The binder, an antibody Fv, covered a patch on a four helix bundle protein from Cytophagaceae, made of neighboring helices and a short connecting loop. The surface mixed hydrophobic side chains with polar groups and exposed backbone. All structures and binding effects here were computed, not observed.

Target sequence: MKKKERKVEDLLVWQQAISVTNAIYLHFNSLQDFGFRNQIQRAAVSVSNNIAEGFYRKSDREFKRFLTIALGSMGELKSMLILAVHLKYISGTLQSILTDQLNQIGKMINSLINYLGREIERSK

Starting antibody: VH: QVQLQQSGAELVKPGASVKISCKASGYTFTSYIMNWVKQRPGKGLEWIGQIWPVNDYVNYNGKFKGKATLTADKSSSTAYMQFSSLTSEDSAVYFCARLNGQTSGSLAYWGQGTTLTVSS VL: DIQMTQTTSSLSASLGDRVSISCRASQDINDELNWYQQKPDGTVKLLIHYASKLQSGVPSRFSGSGFGTDYSLTITNLEQEDIATYFCQQDFSAPVTFGAGTKLEIK

Folding the sequences together gives this model.
Amino acid sequence: MKKKERKVEDLLVWQQAISVTNAIYLHFNSLQDFGFRNQIQRAAVSVSNNIAEGFYRKSDREFKRFLTIALGSMGELKSMLILAVHLKYISGTLQSILTDQLNQIGKMINSLINYLGREIERSK
Amino acid sequence: QVQLQQSGAELVKPGASVKISCKASGYTFTSYIMNWVKQRPGKGLEWIGQIWPVNDYVNYNGKFKGKATLTADKSSSTAYMQFSSLTSEDSAVYFCARLNGQTSGSLAYWGQGTTLTVSS
Amino acid sequence: DIQMTQTTSSLSASLGDRVSISCRASQDINDELNWYQQKPDGTVKLLIHYASKLQSGVPSRFSGSGFGTDYSLTITNLEQEDIATYFCQQDFSAPVTFGAGTKLEIK
């Protein structure tokens, strides 16, 4: 049996993070509030980037740490989506669908964190 | 000129499946969310759900989850809605509708409607 | 789910009249209220978005107003082509919901 080299692009949670980031760019690219646009787009990219950086670390402990950082970036992103509705930058239904997608990603990240926690304990 | 051309009327038996199409033209298909709306005769409008063609993510009205399946084919600029386990309550006119803009939730462009009749 | 209520199911008016159609949301919808016209042949057209913004290509005799939970569509100088059913719709929270419609007839 041949072991395949692992790549982050094979990881479903990373694929989903890229997908929601594409959606953020699509819906905010024309926003004239450049400060807001840059910040929300940076928060979106930070989710997938932290997943990828953690994935290529040498230990499960480091991967778990970067996944926790990715959850923080998701919190920032959700907060900015709510604010965007209040500022009338996006519709409430767009905020709802993006938040639902982010919540699914969060569940996947938490599942992976729990798995890595069990693997860290097993290797003691 | 944004145009949404829907497939023709369908007459089907209870328990069957059907797939309704909505072909888009006059704009970049992947840049706008597509919506589907149900209207029974003499009734109001019910939102079925919406699909992002850029990433195929779907947000369903819970009432239609498990009943309707929304998909998109980027290569043909066509959105699809498939029903399963049809009943007489699914007899209606179905519209596809595109958002007014990339940040708006208003439905600026509507297809002509597809009449679905479920008859024993 | 946010319920949209149009208490008047039908409305009869004369050519040249001014009419108003009311719509109430079950909660504050932050002006995310849209108005649609459905002609007798079934075609649907967006008239007003964000409570008061006139859609491009819609005659200025159509206007929208309101805030919070209470909204209205006003048609001035009523014309024959305005025979239709008018729906309000909120897009503040999923699921998207519509009012039951108000049928406008010319007497």

Numbering runs sequentially along each chain rather than by an antibody scheme. H: and L: mark the heavy and light chains, and unprefixed residues belong to the target. Each design was compared with the parent sequence, the best found up to that point.

## Design 1

The edit H:p.Trp52Ala removed a large CDR-H2 ring that lay against Ala23, Ile97 and Leu98. It was predicted to be advantageous and was carried forward. Alanine only grazed Ile97, so the gain did not come from added contact at this position. Tryptophan may have been too bulky for the loop to settle comfortably between the helices.

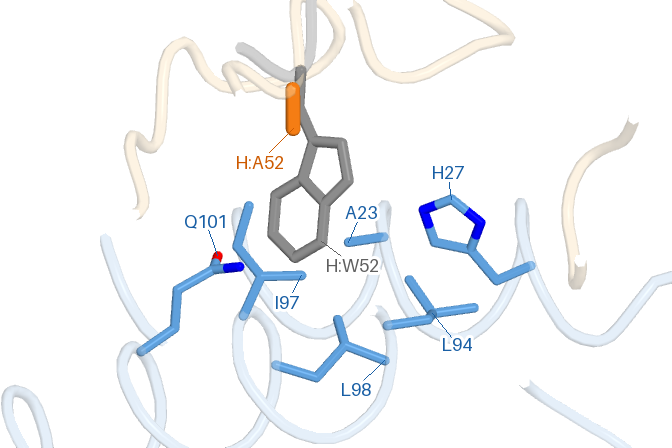
H:p.Trp52Ala near Ala23, Ile97 and Leu98, with the old side chain gray, the new one orange and target residues blue. In every panel, a dashed line is a polar contact in that particular model; the text follows the consensus of the predictions, so the two can differ.

## Design 2

H:p.Val54Ile changed a CDR-H2 contact with Leu26, while L:p.Asp91Ser changed a CDR-L3 residue whose backbone hydrogen-bonded to that of Gly92 and Thr93. The pair came out ahead in the prediction and entered the parent sequence. Isoleucine reached Asn22 as well as Leu26, and serine kept the backbone bonds. Wider packing or the removal of a charge near the interface could have accounted for the gain.

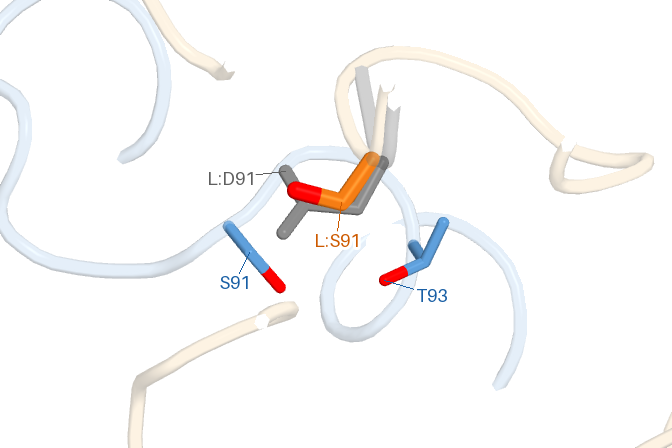
L:p.Asp91Ser with target Ser91 and Thr93.

## Design 3

H:p.Ser31Ala altered a CDR-H1 residue that brushed Leu26, and L:p.Ser91Ile altered the backbone partner of Gly92 and Thr93. The calculation strongly disfavored this design, and it was dropped. The complex could not be modelled reliably, leaving no contacts to interpret. A bulky, branched side chain might have disturbed the backbone pairing, but the edits were not separated.

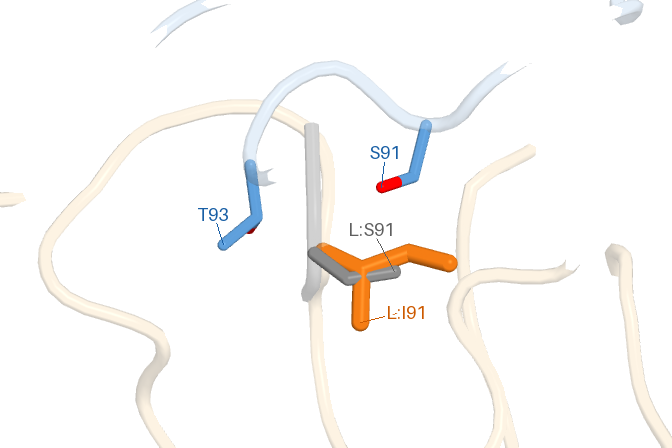
L:p.Ser91Ile with target Ser91 and Thr93.

## Design 4

H:p.Ser31Asn lengthened the serine that just reached Leu26. Predicted binding hardly moved, and the parent sequence stayed. Asparagine made fuller contact with Leu26, but a polar amide probably had little to gain against a leucine.

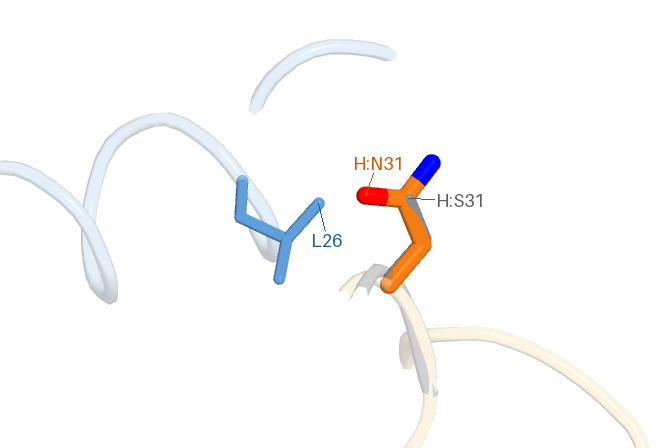
H:p.Ser31Asn beside Leu26.

## Design 5

H:p.Ala52Leu enlarged the residue grazing Ile97. H:p.Tyr57Phe took the hydroxyl from a ring that rested on Ile97, Asp100 and Gln101 and hydrogen-bonded to Asp100. The design came out level in the prediction and was not kept.

Leucine met His27, phenylalanine added Gln104, and H:Asn59 took over bonding to Asp100. H:Gln102 traded its backbone bond to His27 for side-chain contacts, while H:Ile33 lost His27 and H:Ile54 lost Asn22. These gains and losses may have cancelled.

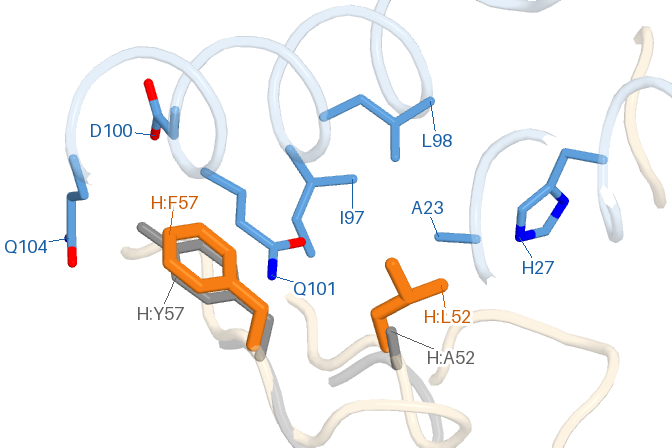
H:p.Tyr57Phe and H:p.Ala52Leu among His27, Ile97, Asp100, Gln101 and Gln104.

## Design 6

L:p.Glu32Ala shortened a CDR-L1 side chain that lay against target Ser91 and hydrogen-bonded to the Gly92 backbone. L:p.Tyr50Pro replaced a CDR-L2 ring touching Lys88. The result was a far poorer predicted binder and was discarded. No dependable binding arrangement emerged. Both edits removed side chains that held the target loop, and proline may also have distorted CDR-L2.

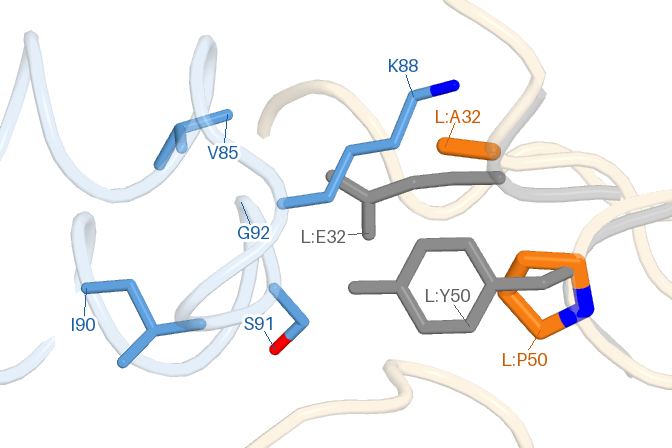
L:p.Glu32Ala and L:p.Tyr50Pro near Lys88, Ser91 and Gly92 of the target.

## Design 7

H:p.Ser31Leu and H:p.Ile54Leu changed two neighbors of Leu26, the first in faint contact and the second also touching Asn22. They were predicted to be tolerated, without displacing the parent sequence. Both leucines lay against Leu26, and H:Leu54 also touched Asn22 and Ala23. Extra hydrophobic contact here apparently offered little.

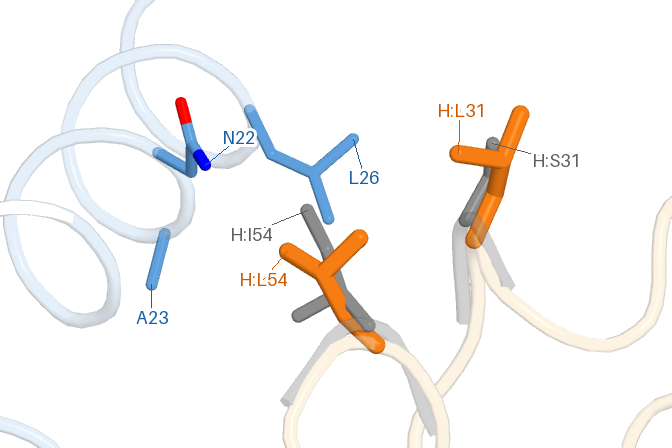
H:p.Ile54Leu and H:p.Ser31Leu with Asn22, Ala23 and Leu26.

## Design 8

H:p.Tyr57Phe again altered the ring that covered Ile97, Asp100 and Gln101 and bonded to Asp100. It came with H:p.Leu99Val, at a CDR-H3 position with no lasting target contact. The calculation favored this design, which became the parent sequence.

Phenylalanine extended to Gln104, and H:Asn59 supplied a replacement hydrogen bond to Asp100. Valine made no stable contact either, though it may have influenced the shape of CDR-H3. Since the same ring edit had brought no net gain in design 5, it could not be given sole credit.

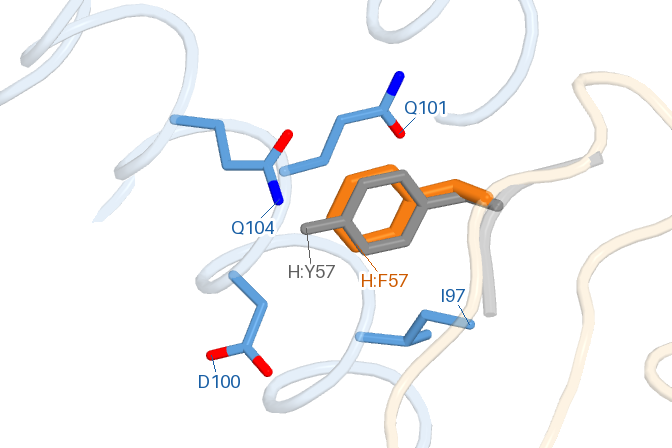
H:p.Tyr57Phe with Ile97, Asp100, Gln101 and Gln104.

## Design 9

L:p.Phe92Tyr added a hydroxyl to the CDR-L3 ring resting on Val85. It was expected neither to help nor to hurt, and was not adopted. Tyrosine kept that contact and found no new partner, suggesting that the ring did the work.

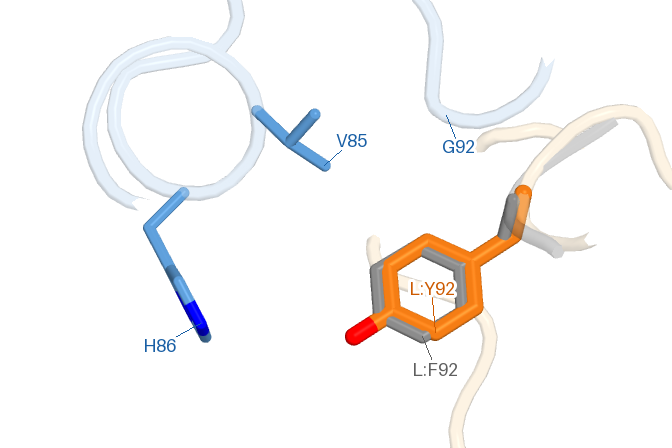
L:p.Phe92Tyr near Val85, His86 and Gly92.

## Design 10

H:p.Ser31Asn, at the edge of Leu26, was combined with L:p.Asp31Glu, which lengthened the CDR-L1 acid that touched Lys88 and formed a salt bridge with it. The prediction was essentially unchanged, as was the parent sequence. Asparagine lay against Leu26, and glutamate still touched Lys88 but lost the salt bridge. That ion pair may have been worth little, as is common where water competes.

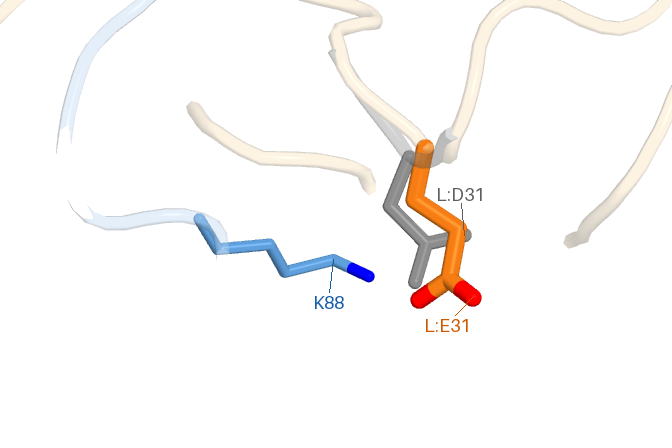
L:p.Asp31Glu beside Lys88.

## Design 11

L:p.Glu32Gly deleted the side chain that met target Ser91 and the Gly92 backbone. L:p.Ala94Asp put a charge on a CDR-L3 residue in light contact with Ser96. The pair was predicted to be damaging and was set aside.

Glycine made no lasting contact. Aspartate touched and hydrogen-bonded to Ser96 but sat close to the similarly charged Asp100. H:Asn59 lost its bond to Ser96, and L:Asn30 shifted from the Val85 backbone to that of His86. A looser hold on the loop, charge repulsion or both were plausible causes.

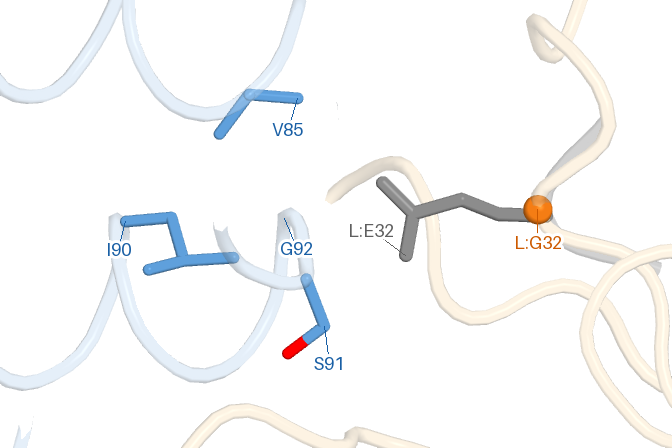
L:p.Glu32Gly near Val85, Ile90, Ser91 and Gly92 of the target.

## Design 12

H:p.Ala52Leu, at the position grazing Ile97, was paired with L:p.Phe92Tyr, on the ring against Val85. The calculation showed no real preference, so the parent sequence remained. Leucine touched His27 and Ile97, and tyrosine stayed on Val85. Since the tyrosine had been neutral alone, H:52 seemed to have room for a medium side chain without profiting from it.

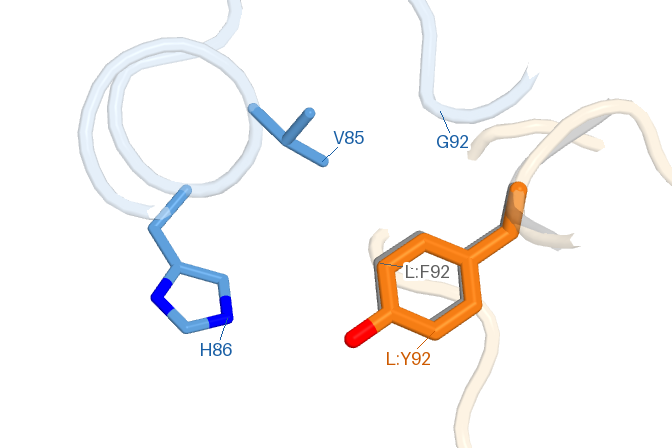
L:p.Phe92Tyr with Val85, His86 and Gly92.

## Design 13

H:p.Ile51Thr made a CDR-H2 residue that skimmed Ile97 more polar. H:p.Gly105Asn added a side chain to a CDR-H3 glycine whose backbone hydrogen-bonded to target Ser91. This design fell far behind in the prediction and was abandoned.

Threonine had no stable target contact, but asparagine kept the backbone bond and added a bond to Thr93. H:Ile33 gained Leu94, H:Gln102 gained Leu26, and L:Ser91 gained a bond to Thr93. The contacts did not explain the loss. Strain from replacing glycine, or weaker packing within the antibody around H:51, might have been responsible.

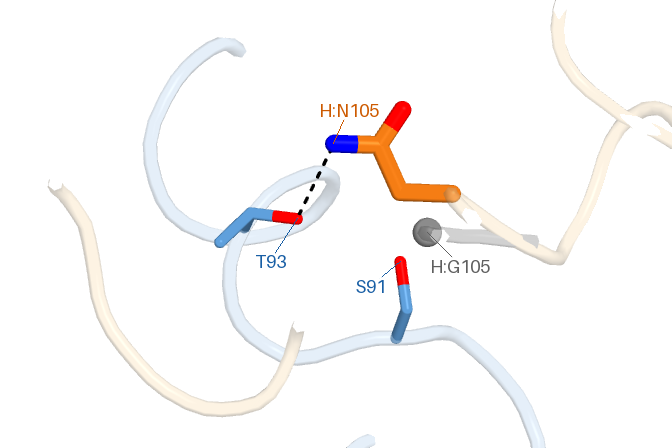
H:p.Gly105Asn with target Ser91 and Thr93.

## Design 14

H:p.Ile54Tyr enlarged a residue touching Asn22, Ala23 and Leu26. H:p.Asn59Leu replaced a CDR-H2 amide that bonded to Ser96 and Asp100 and lay against Ile97. The design was about as good a predicted binder as the parent sequence and was not retained.

Tyrosine left Asn22, kept Ala23 and Leu26, and touched and hydrogen-bonded to His27. Leucine rested on Ser96 and Ile97 without polar bonds, and H:Asn55 lost its bond to the Ser19 backbone. The new contacts may have offset the lost ones.

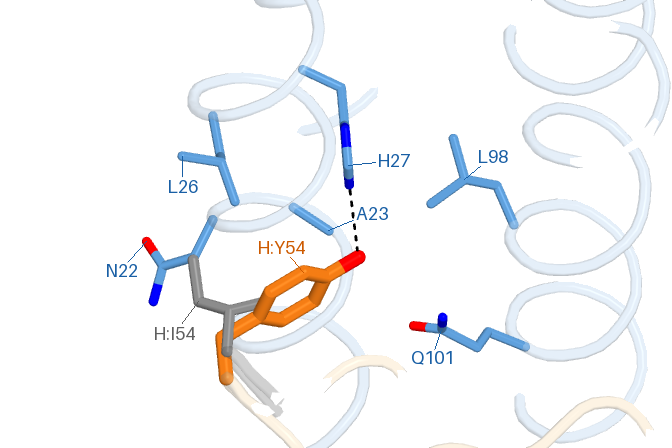
H:p.Ile54Tyr among Asn22, Ala23, Leu26 and His27.

## Design 15

H:p.Phe57Leu replaced the ring spanning Ile97, Asp100, Gln101 and Gln104, and L:p.Phe92Val replaced the ring on Val85. Together they were expected to hurt binding and were not kept. Leucine reached only Ile97 and Gln101, while valine left Val85 and just skimmed Gly92 and Thr93. H:Asn55 also lost its bonds to Ser19. The smaller side chains probably covered too little surface, though their separate costs were unknown.

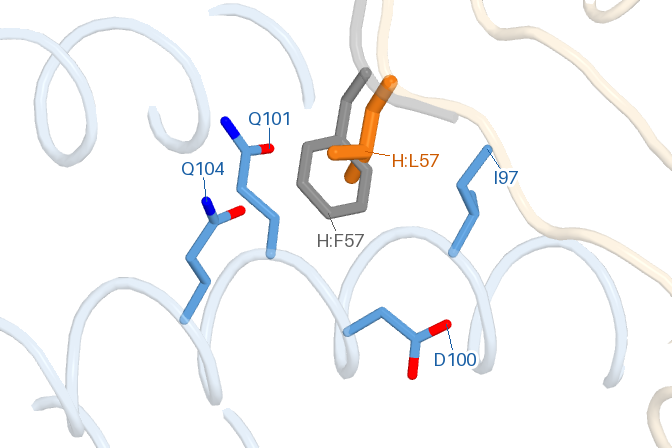
H:p.Phe57Leu with Ile97, Asp100, Gln101 and Gln104.

## Design 16

H:p.Ser31Asn and L:p.Phe92Tyr revisited the faint contact with Leu26 and the ring contact with Val85. The combination was predicted to be tolerated, and the parent sequence stood. Asparagine lay against Leu26 and tyrosine against Val85, as each had alone, with no sign that they reinforced each other.

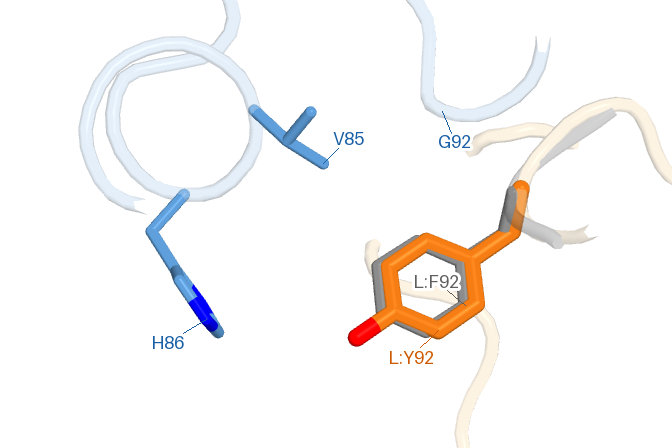
L:p.Phe92Tyr beside Val85, His86 and Gly92.

## The best design and what the target favored

Design 8 was the best overall, carrying H:p.Trp52Ala, H:p.Val54Ile, H:p.Tyr57Phe, H:p.Leu99Val and L:p.Asp91Ser. It was a far better predicted binder than the starting antibody, and its interface was modelled with confidence.

Final antibody: VH: QVQLQQSGAELVKPGASVKISCKASGYTFTSYIMNWVKQRPGKGLEWIGQIAPINDFVNYNGKFKGKATLTADKSSSTAYMQFSSLTSEDSAVYFCARVNGQTSGSLAYWGQGTTLTVSS VL: DIQMTQTTSSLSASLGDRVSISCRASQDINDELNWYQQKPDGTVKLLIHYASKLQSGVPSRFSGSGFGTDYSLTITNLEQEDIATYFCQQSFSAPVTFGAGTKLEIK

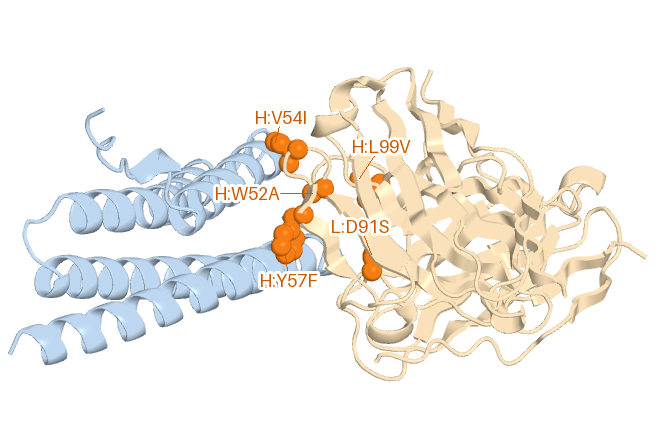
The whole final complex, with the target pale blue, the binder pale orange and side chains that differ from the start as orange spheres.

On the helices, the predictions favored alanine over tryptophan at H:52, the only gain traced to a single edit, with leucine also acceptable. They supported a hydrophobic residue at H:54 against Asn22, Ala23 and Leu26, and an aromatic ring at H:57 over Ile97 through Gln104. H:Asn55 bonded to Ser19 and Gln101, and H:Asn59 to Ser96 and Asp100, although the latter could be replaced alongside a tyrosine at H:54. Extra contact with Leu26 from H:31 brought no benefit.

Around the target loop, the modelled interface relied on backbone hydrogen bonds from H:Thr103 and H:Gly105 to Ser91, and from L:Ser91 to Gly92 and Thr93. The predictions favored keeping L:Glu32 against the loop, L:Tyr50 on Lys88, and phenylalanine or tyrosine at L:92 on Val85. The salt bridge to Lys88 appeared dispensable.

The calculations disfavored designs that truncated L:Glu32, put proline at L:50 or an acid near Asp100, placed isoleucine at L:91, changed H:Ile51 and H:Gly105, or shrank the rings at H:57 and L:92. Each of these setbacks came from paired edits, so they marked combinations to avoid without proving the cost of any one edit.